The surface that this minibinder covers on its target, a putative reductase from Pseudomonadota, is made of helices and the loops beside them. Small polar side chains share it with a few hydrophobic ones and with charges of both signs. All effects on binding described here are estimated from modeled structures, and none has been tested experimentally.

Target sequence: MNIILYGINNCDSVKKARQWLAAQAIEHQFIDFKKQAPDENLIRQWLEQIELAQVLNKRSSTWRGLSIEEQAQAETTSGAIALMMQYPNLIKRPLLQHAGGIALGFDAALYTQLFCE

Starting binder sequence: MRRRRTPASEAEERELLAELAESLALAERAMDGVVEFLNRNPGPDRVQIIQQAEWAFEAVEMVIYDRLDEVRRRMQ

The predicted pose of the binder on its target:
């Protein structure tokens, strides 16, 4: 299985990504962060392919709930990973892992470019 | 099965879209209020509680987005 979609099952963009993949008959594994928070190795694997600033969801209410000190922890890779393991809502979703790399967020035009070129 | 729309039906659906968009804005403002309250009344698990509340509000927002998407499809 080369296609893994990460996110939260009650997130509209994750739902749309899964619906798009299903409509194209593209099989995927879905991993729900509410059921299984990512471990450090997984997050470091993602960061080999994308920048931390791209992954970190600073638009969330969870981010706004962090203290100034906790937000400053996210300025280092190790601090950001610890925060994302503790608070998976800080991870932009959906996170699509596929043969060509990692895509963040759902965009039908992007997904068409990735799978239907 | 999709059906062609009349001008009156289109006006009704524009009004519904506006109402659903307003409902989404209210849900977002409600979540902002939760964050503000918890920031003023801090405790050791404040951020976990905010995250749990955010997940609940995201489920509500998904329902609202589902209705907006359905209305948009009908307007085509």
């Amino acid at each position: 299985m080369n296609i893994i979609l990460y996110g939260i099952n009650n997130c509209d963009s994750v739902k749309k990504a899964r619906q798009w993949l299903a409509a194209q008959a593209i099989e995927h594994q879905f991993i729900d962060f509410k059921k299984q928070a990512p471990d450090e190795n997984l997050i470091r694997q993602w960061l080999e392919q994308i920048e931390l600033a791209q992954v970190l969801n600073k638009r969330s209410s969870t981010w706004r709930g962090l203290s100034i000190e906790e937000q400053a922890q996210a300025e280092t890779t190790s601090g950001a990973i610890a925060l994302m393991m503790q608070y998976p809502n800080l991870i932009k979703r959906p996170l699509l892992q596929h043969a060509g790399g990692i895509a963040l967020g759902f965009d039908a035009a992007l997904y068409t470019q990735l799978f239907c070129e | 099965m999709r059906r062609r729309r009349t001008p009156a039906s289109e006006a009704e659906e524009r009004e519904l879209l506006a109402e659903l968009a307003e409902s989404l804005a209210l849900a977002e403002r409600a979540m902002d209020g939760v964050v503000e309250f918890l920031n003023r009344n801090p405790g050791p698990d404040r951020v976990q509680i905010i995250q749990q509340a955010e997940w609940a509000f995201e489920a509500v927002e998904m329902v609202i987005y589902d209705r907006l998407d359905e209305v948009r499809r009908r307007m085509q």

The binder's second helix supplies most of the starting interface. Its V47 rests against target L66 and Y87, while its Q51, E54 and W55 hydrogen-bond to target N89. Further along, binder E58 pairs with target R93, and the following turns face target D12, K15 and K16. The first helix reaches target S61 and R64. Each round mutates the current lead, the best design so far.

Round 1 makes D32E, which, judged against the starting design, confers no predicted change in binding. Binder D32, on the first helix, forms a salt bridge with target R64, whereas the longer glutamate only grazes it. Binder Q48 also loses contact with target Y87. The salt bridge seems dispensable, but with nothing gained, D32 stays.

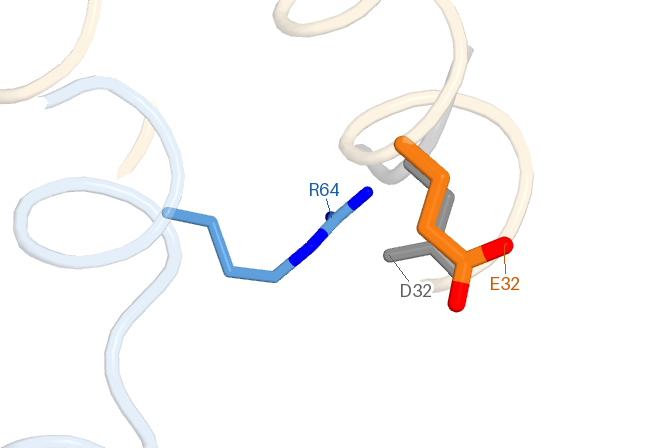
D32E beside target R64, with the old side chain in gray, the new one in orange and the target in blue. Each close-up shows one of several predicted models, with close polar atoms joined by dashes; only those that persist from model to model count as bonds in the text.

Round 2 tries V35E, and predicted binding is about the same. This first-helix valine only brushes target S61, while glutamate lies against it, hydrogen-bonds to it and pairs with target R64. However, binder M31 and D32 lose their contacts with those same residues, so the gains and losses may cancel. The mutation is not kept.

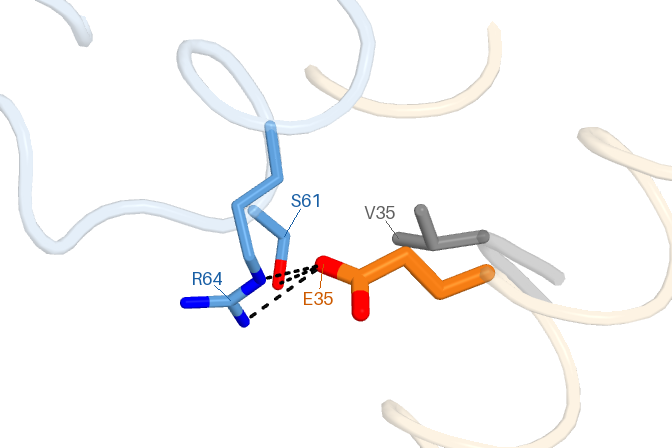
V35E with target S61 and R64.

Round 3 introduces Y65R, which is predicted to bind better than the current lead. Both side chains lie against target D12 from the second helix, but arginine brings a positive charge to an aspartate that also has the acidic binder residues D66 and D69 nearby. That charge match plausibly helps. Elsewhere, binder V35 gains contact with target R64, binder N39 hydrogen-bonds to the R64 backbone, and binder M62 reaches target C11. Y65R is carried forward.

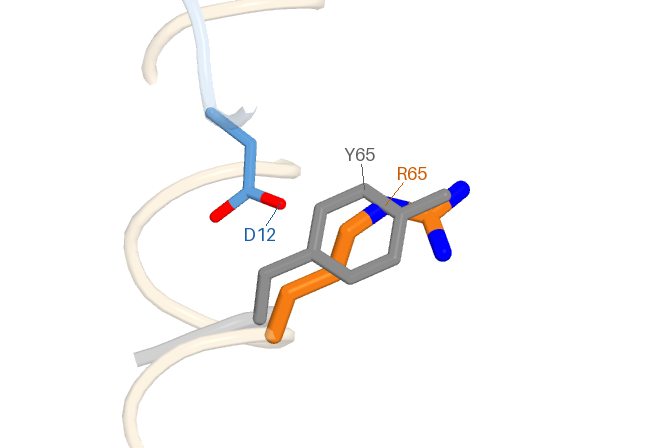
Y65R with target D12.

In round 4, the calculations indicate that I50L disfavors complex formation. Binder I50, on the second helix, sits lightly against target S61, T62 and G65, and leucine presses more closely on them. More contact need not mean a better fit: the differently branched side chain may crowd the segment where binder E54 hydrogen-bonds. I50 is retained.

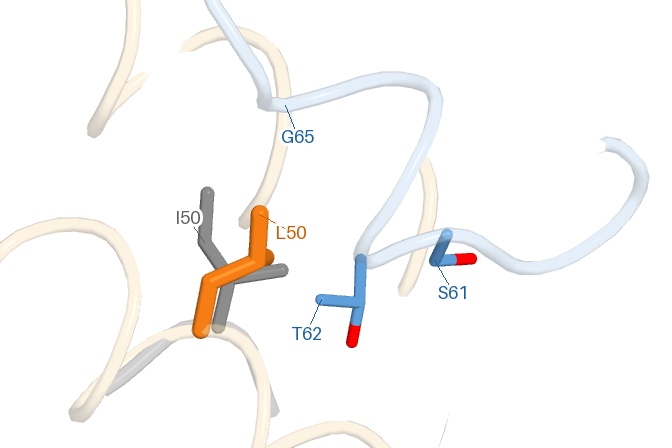
I50L with target S61, T62 and G65.

Round 5 combines V35A+R46N+Q51L+E58H, which confers greatly diminished predicted binding against the current lead. The variant cannot be placed reliably on the target, so only the old contacts can guide us. Binder V35 lies against target S61 and R64, and binder R46 bonds to the target's G65 backbone and pairs with its E70. Leucine cannot reproduce the hydrogen bond from binder Q51 to the target N89 backbone, and histidine lacks the negative charge that suits target R93. Any of these changes could contribute, and all are dropped.

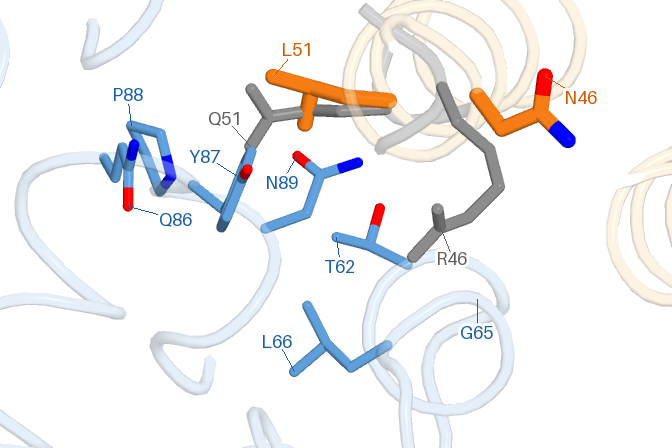
Q51L and R46N with target T62, G65, L66, Y87 and N89 among the residues drawn.

After R46I+I50Y+E54T+E58Y in round 6, predicted binding is far weaker, and no dependable arrangement of the complex emerges. In the current lead, binder E54 hydrogen-bonds to the backbone of target S61 and T62 and to the side chains of target T62 and N89. Threonine is probably too short to do likewise. The set also removes the charges that pair with target E70 and R93 and puts a large ring at binder position 50. The individual costs cannot be separated, and the lead stands.

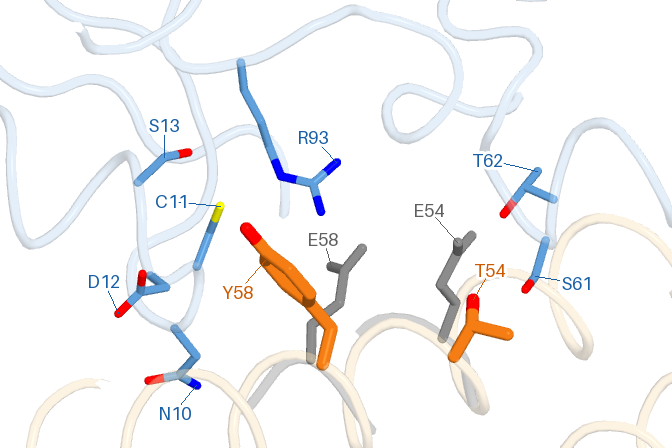
E54T and E58Y overlaid on the earlier design's pose, with target residues including N10, S61, T62 and R93.

Round 7 brings Q48R+Q51K+E58D+D66N, expected to bind far worse than the current lead. Its position on the target is too uncertain to show new contacts. The mutations put positive charges near target Y87, replace the glutamine that bonds to target N89, shorten the partner of target R93 and neutralize the partner of target K15. Any relief of repulsion between binder D66 and target D12 appears insufficient, and the set is discarded.

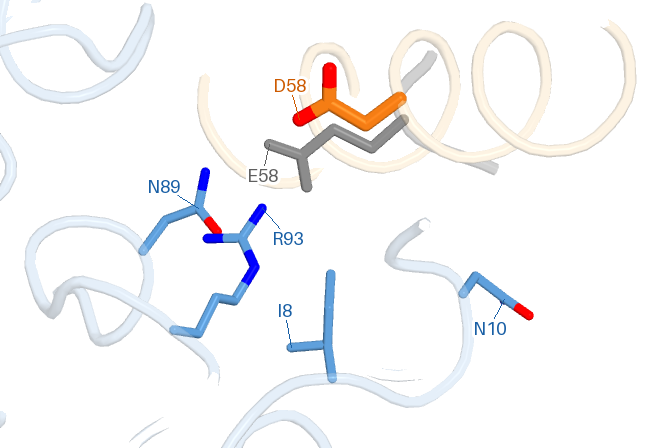
E58D overlaid on the earlier design's pose, with target I8, N10, N89 and R93.

In round 8, V60I is computed to be neutral toward complex formation. Although binder position 60 lies on the second helix, neither side chain keeps contact with the target. Binder M62 loses its contact with target C11, and binder D69 is no longer close to target D12, with no evident net effect. V60 remains.

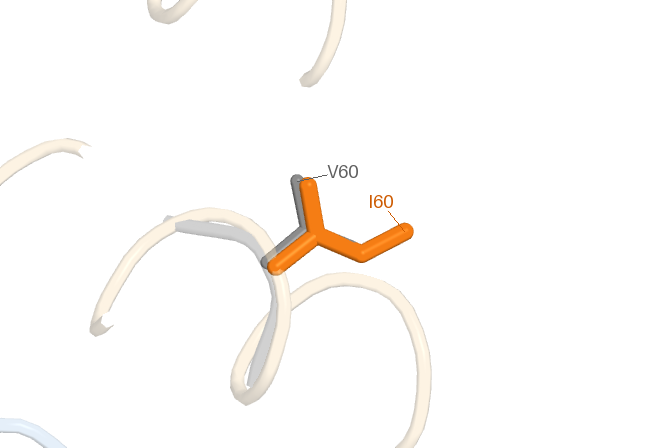
V60I, with no target residue near enough to draw.

Round 9 tests E58D+A59V+R65E+D69E, which confers diminished modeled binding compared with the current lead. Binder D58 still pairs with target R93, and binder V59 still meets target N10. Binder E65, though, sets a negative charge against target D12, and binder E69 loses the salt bridge to target K16. A poorer charge match is a reasonable inference, consistent with round 3, although no mutation is isolated here. None is kept.

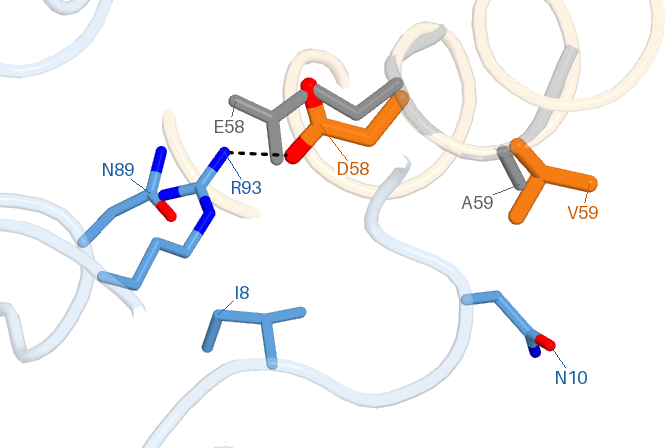
E58D and A59V with target I8, N10, N89 and R93.

With M31N+D32S+E54D+E58H in round 10, computed binding is much weaker. The shorter binder D54 keeps a hydrogen bond to target N89 but loses those to target S61 and T62. Binder H58 only skims target N10 and R93, leaving no salt bridge. On the first helix, N31 hardly reaches target S61, and S32 lets go of target R64. The loss may be spread across the interface, and the lead is unchanged.

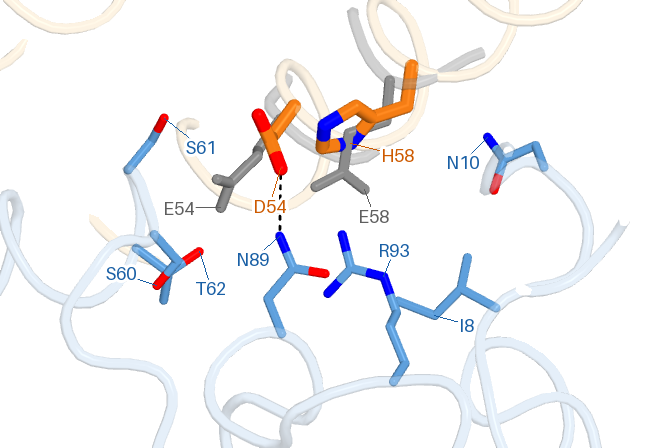
E54D and E58H with target I8, N10, S60, S61, T62, N89 and R93.

Round 11 makes D32W, which is predicted to bind worse than the current lead. Tryptophan lies against target R64 in place of the salt bridge, and binder I50 gains contact with target G65, but binder V35 and N39 lose their hold on R64. Since D32E gives up the same bridge at no apparent cost, the likelier problem is that the bulky ring disturbs its neighbors. D32 stays.

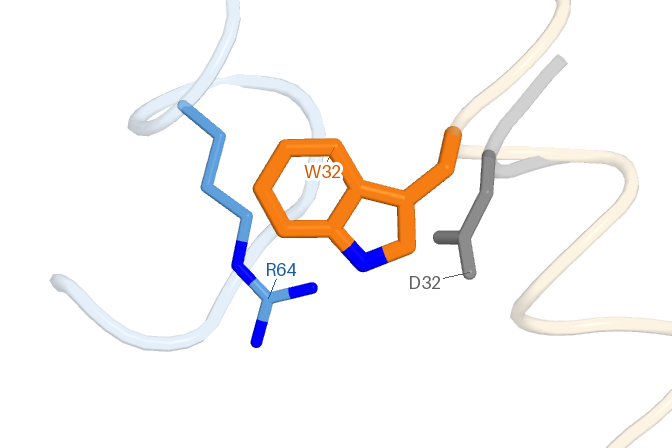
D32W with target R64.

For round 12, the calculations indicate that A30G+L38F+E58D+M62A favors complex formation. Binder positions 30 and 38, on the first helix, make no lasting target contact before or after. Binder D58 preserves the salt bridge to target R93. Where binder M62 spreads across target N10, C11, D12 and K15, alanine touches only D12. Binder R46 also loses its bond to the target G65 backbone, and binder W55 and A59 no longer nestle against target N89 and N10, respectively. These losses do not explain the gain. Smaller side chains might seat the helix more comfortably, or the first-helix mutations might adjust the binder's own fold. All four pass into the current lead.

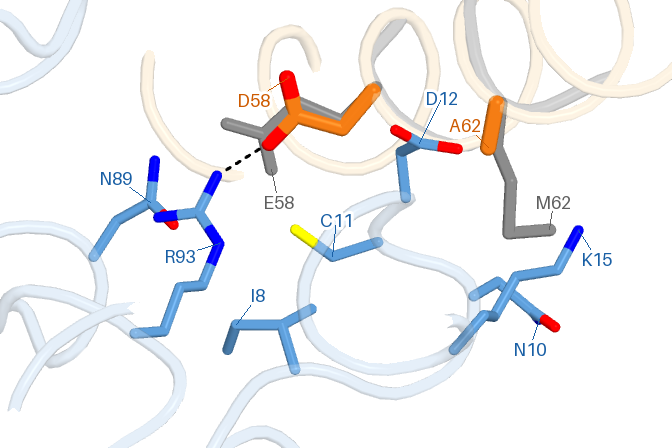
M62A and E58D with target I8, N10, C11, D12, K15, N89 and R93.

Round 13 tries L16E, which confers no change in predicted binding against the new lead. Replacing a hydrophobic side chain with a charged one is chemically drastic, but neither engages the target from this first-helix position. L16 is retained.

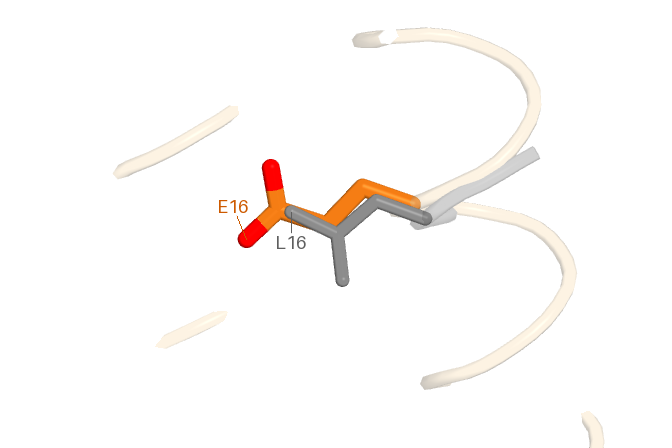
L16E, with no target residue close enough to show.

Following Q48F+I50V+E54D+D69N in round 14, predicted binding is far weaker. Binder F48 makes less contact with target Y87 than glutamine does, binder V50 remains marginal, and binder N69 loses the salt bridge to target K16. Binder D54 keeps the hydrogen bonds this time, though it no longer lies against target S60. Binder Q51 and W55 even gain contact with target T62 and N89, respectively. The lost charge pair or the aspartate's shorter reach may matter, but the contacts only partly explain so large a drop. The set is rejected.

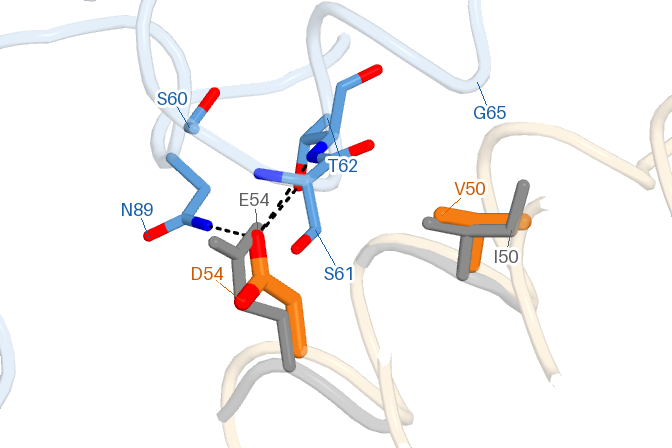
E54D and I50V with target S60, S61, T62, G65 and N89.

Round 15 combines R46K+V47W+E54D+A62K, expected to bind much worse than the current lead. The model offers no trustworthy placement. Tryptophan may be too large where binder V47 fits against target L66 and Y87, and lysine at binder position 62 would lie near target K15 as well as D12. The partner of target E70 changes too, and binder E54 is again shortened. None of these mutations goes forward.

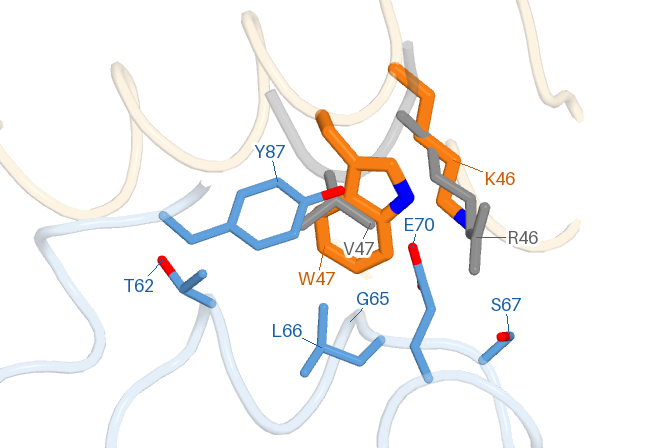
V47W and R46K with target T62, G65, L66, S67, E70 and Y87.

In round 16, S23L is calculated to be neutral toward complex formation. Neither serine nor leucine at this first-helix position makes sustained contact with the target, which probably accounts for the result. S23 stays.

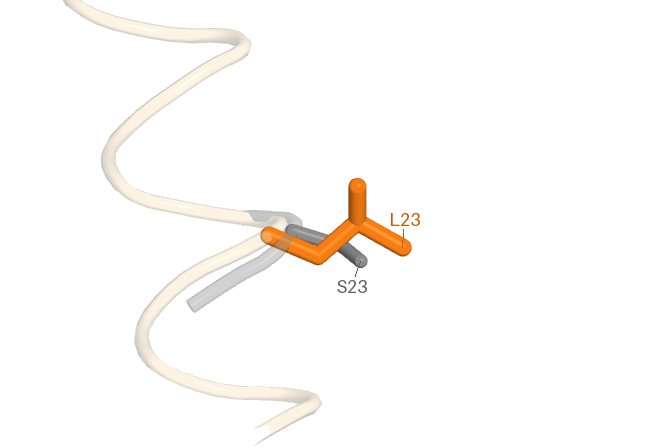
S23L, with no target residue within drawing range.

The best design overall comes from round 12. It carries A30G+L38F+E58D+M62A+Y65R and is predicted to bind far better than the start, with a confidently modeled interface.

Final binder sequence: MRRRRTPASEAEERELLAELAESLALAERGMDGVVEFFNRNPGPDRVQIIQQAEWAFDAVEAVIRDRLDEVRRRMQ

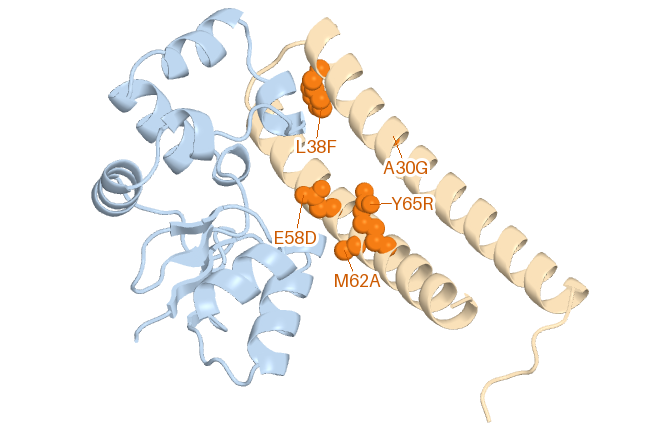
The whole final complex, with the target in pale blue, the binder in pale orange and the side chains that differ from the start as orange spheres.

The predictions favor a binder whose second helix matches this target's chemistry turn by turn. At one end, binder R46 pairs with target E70, a compact V47 meets target L66 and Y87, and binder Q48 also rests on Y87. In the middle, binder Q51 bonds to the target N89 backbone, binder E54 ties together target S61, T62 and N89, and binder W55 covers target I8 and K34. Every variant that replaces Q51 or E54 fares far worse in the predictions, though always alongside other mutations. Binder position 58 suits an acid, with either glutamate or aspartate reaching target R93.

At the other end, the predictions favor arginine at binder position 65 against target D12, the only gain traced to a single mutation. The best design also has a small alanine at 62 and aspartates at 66 and 69 facing target K15 and K16. On the first helix, M31 and V35 provide modest hydrophobic contact around target S61 and R64. The models argue against tryptophan at binder position 32, leucine at 50 and, less directly, an acid at 65, while the single mutations tried away from the interface bring no predicted benefit.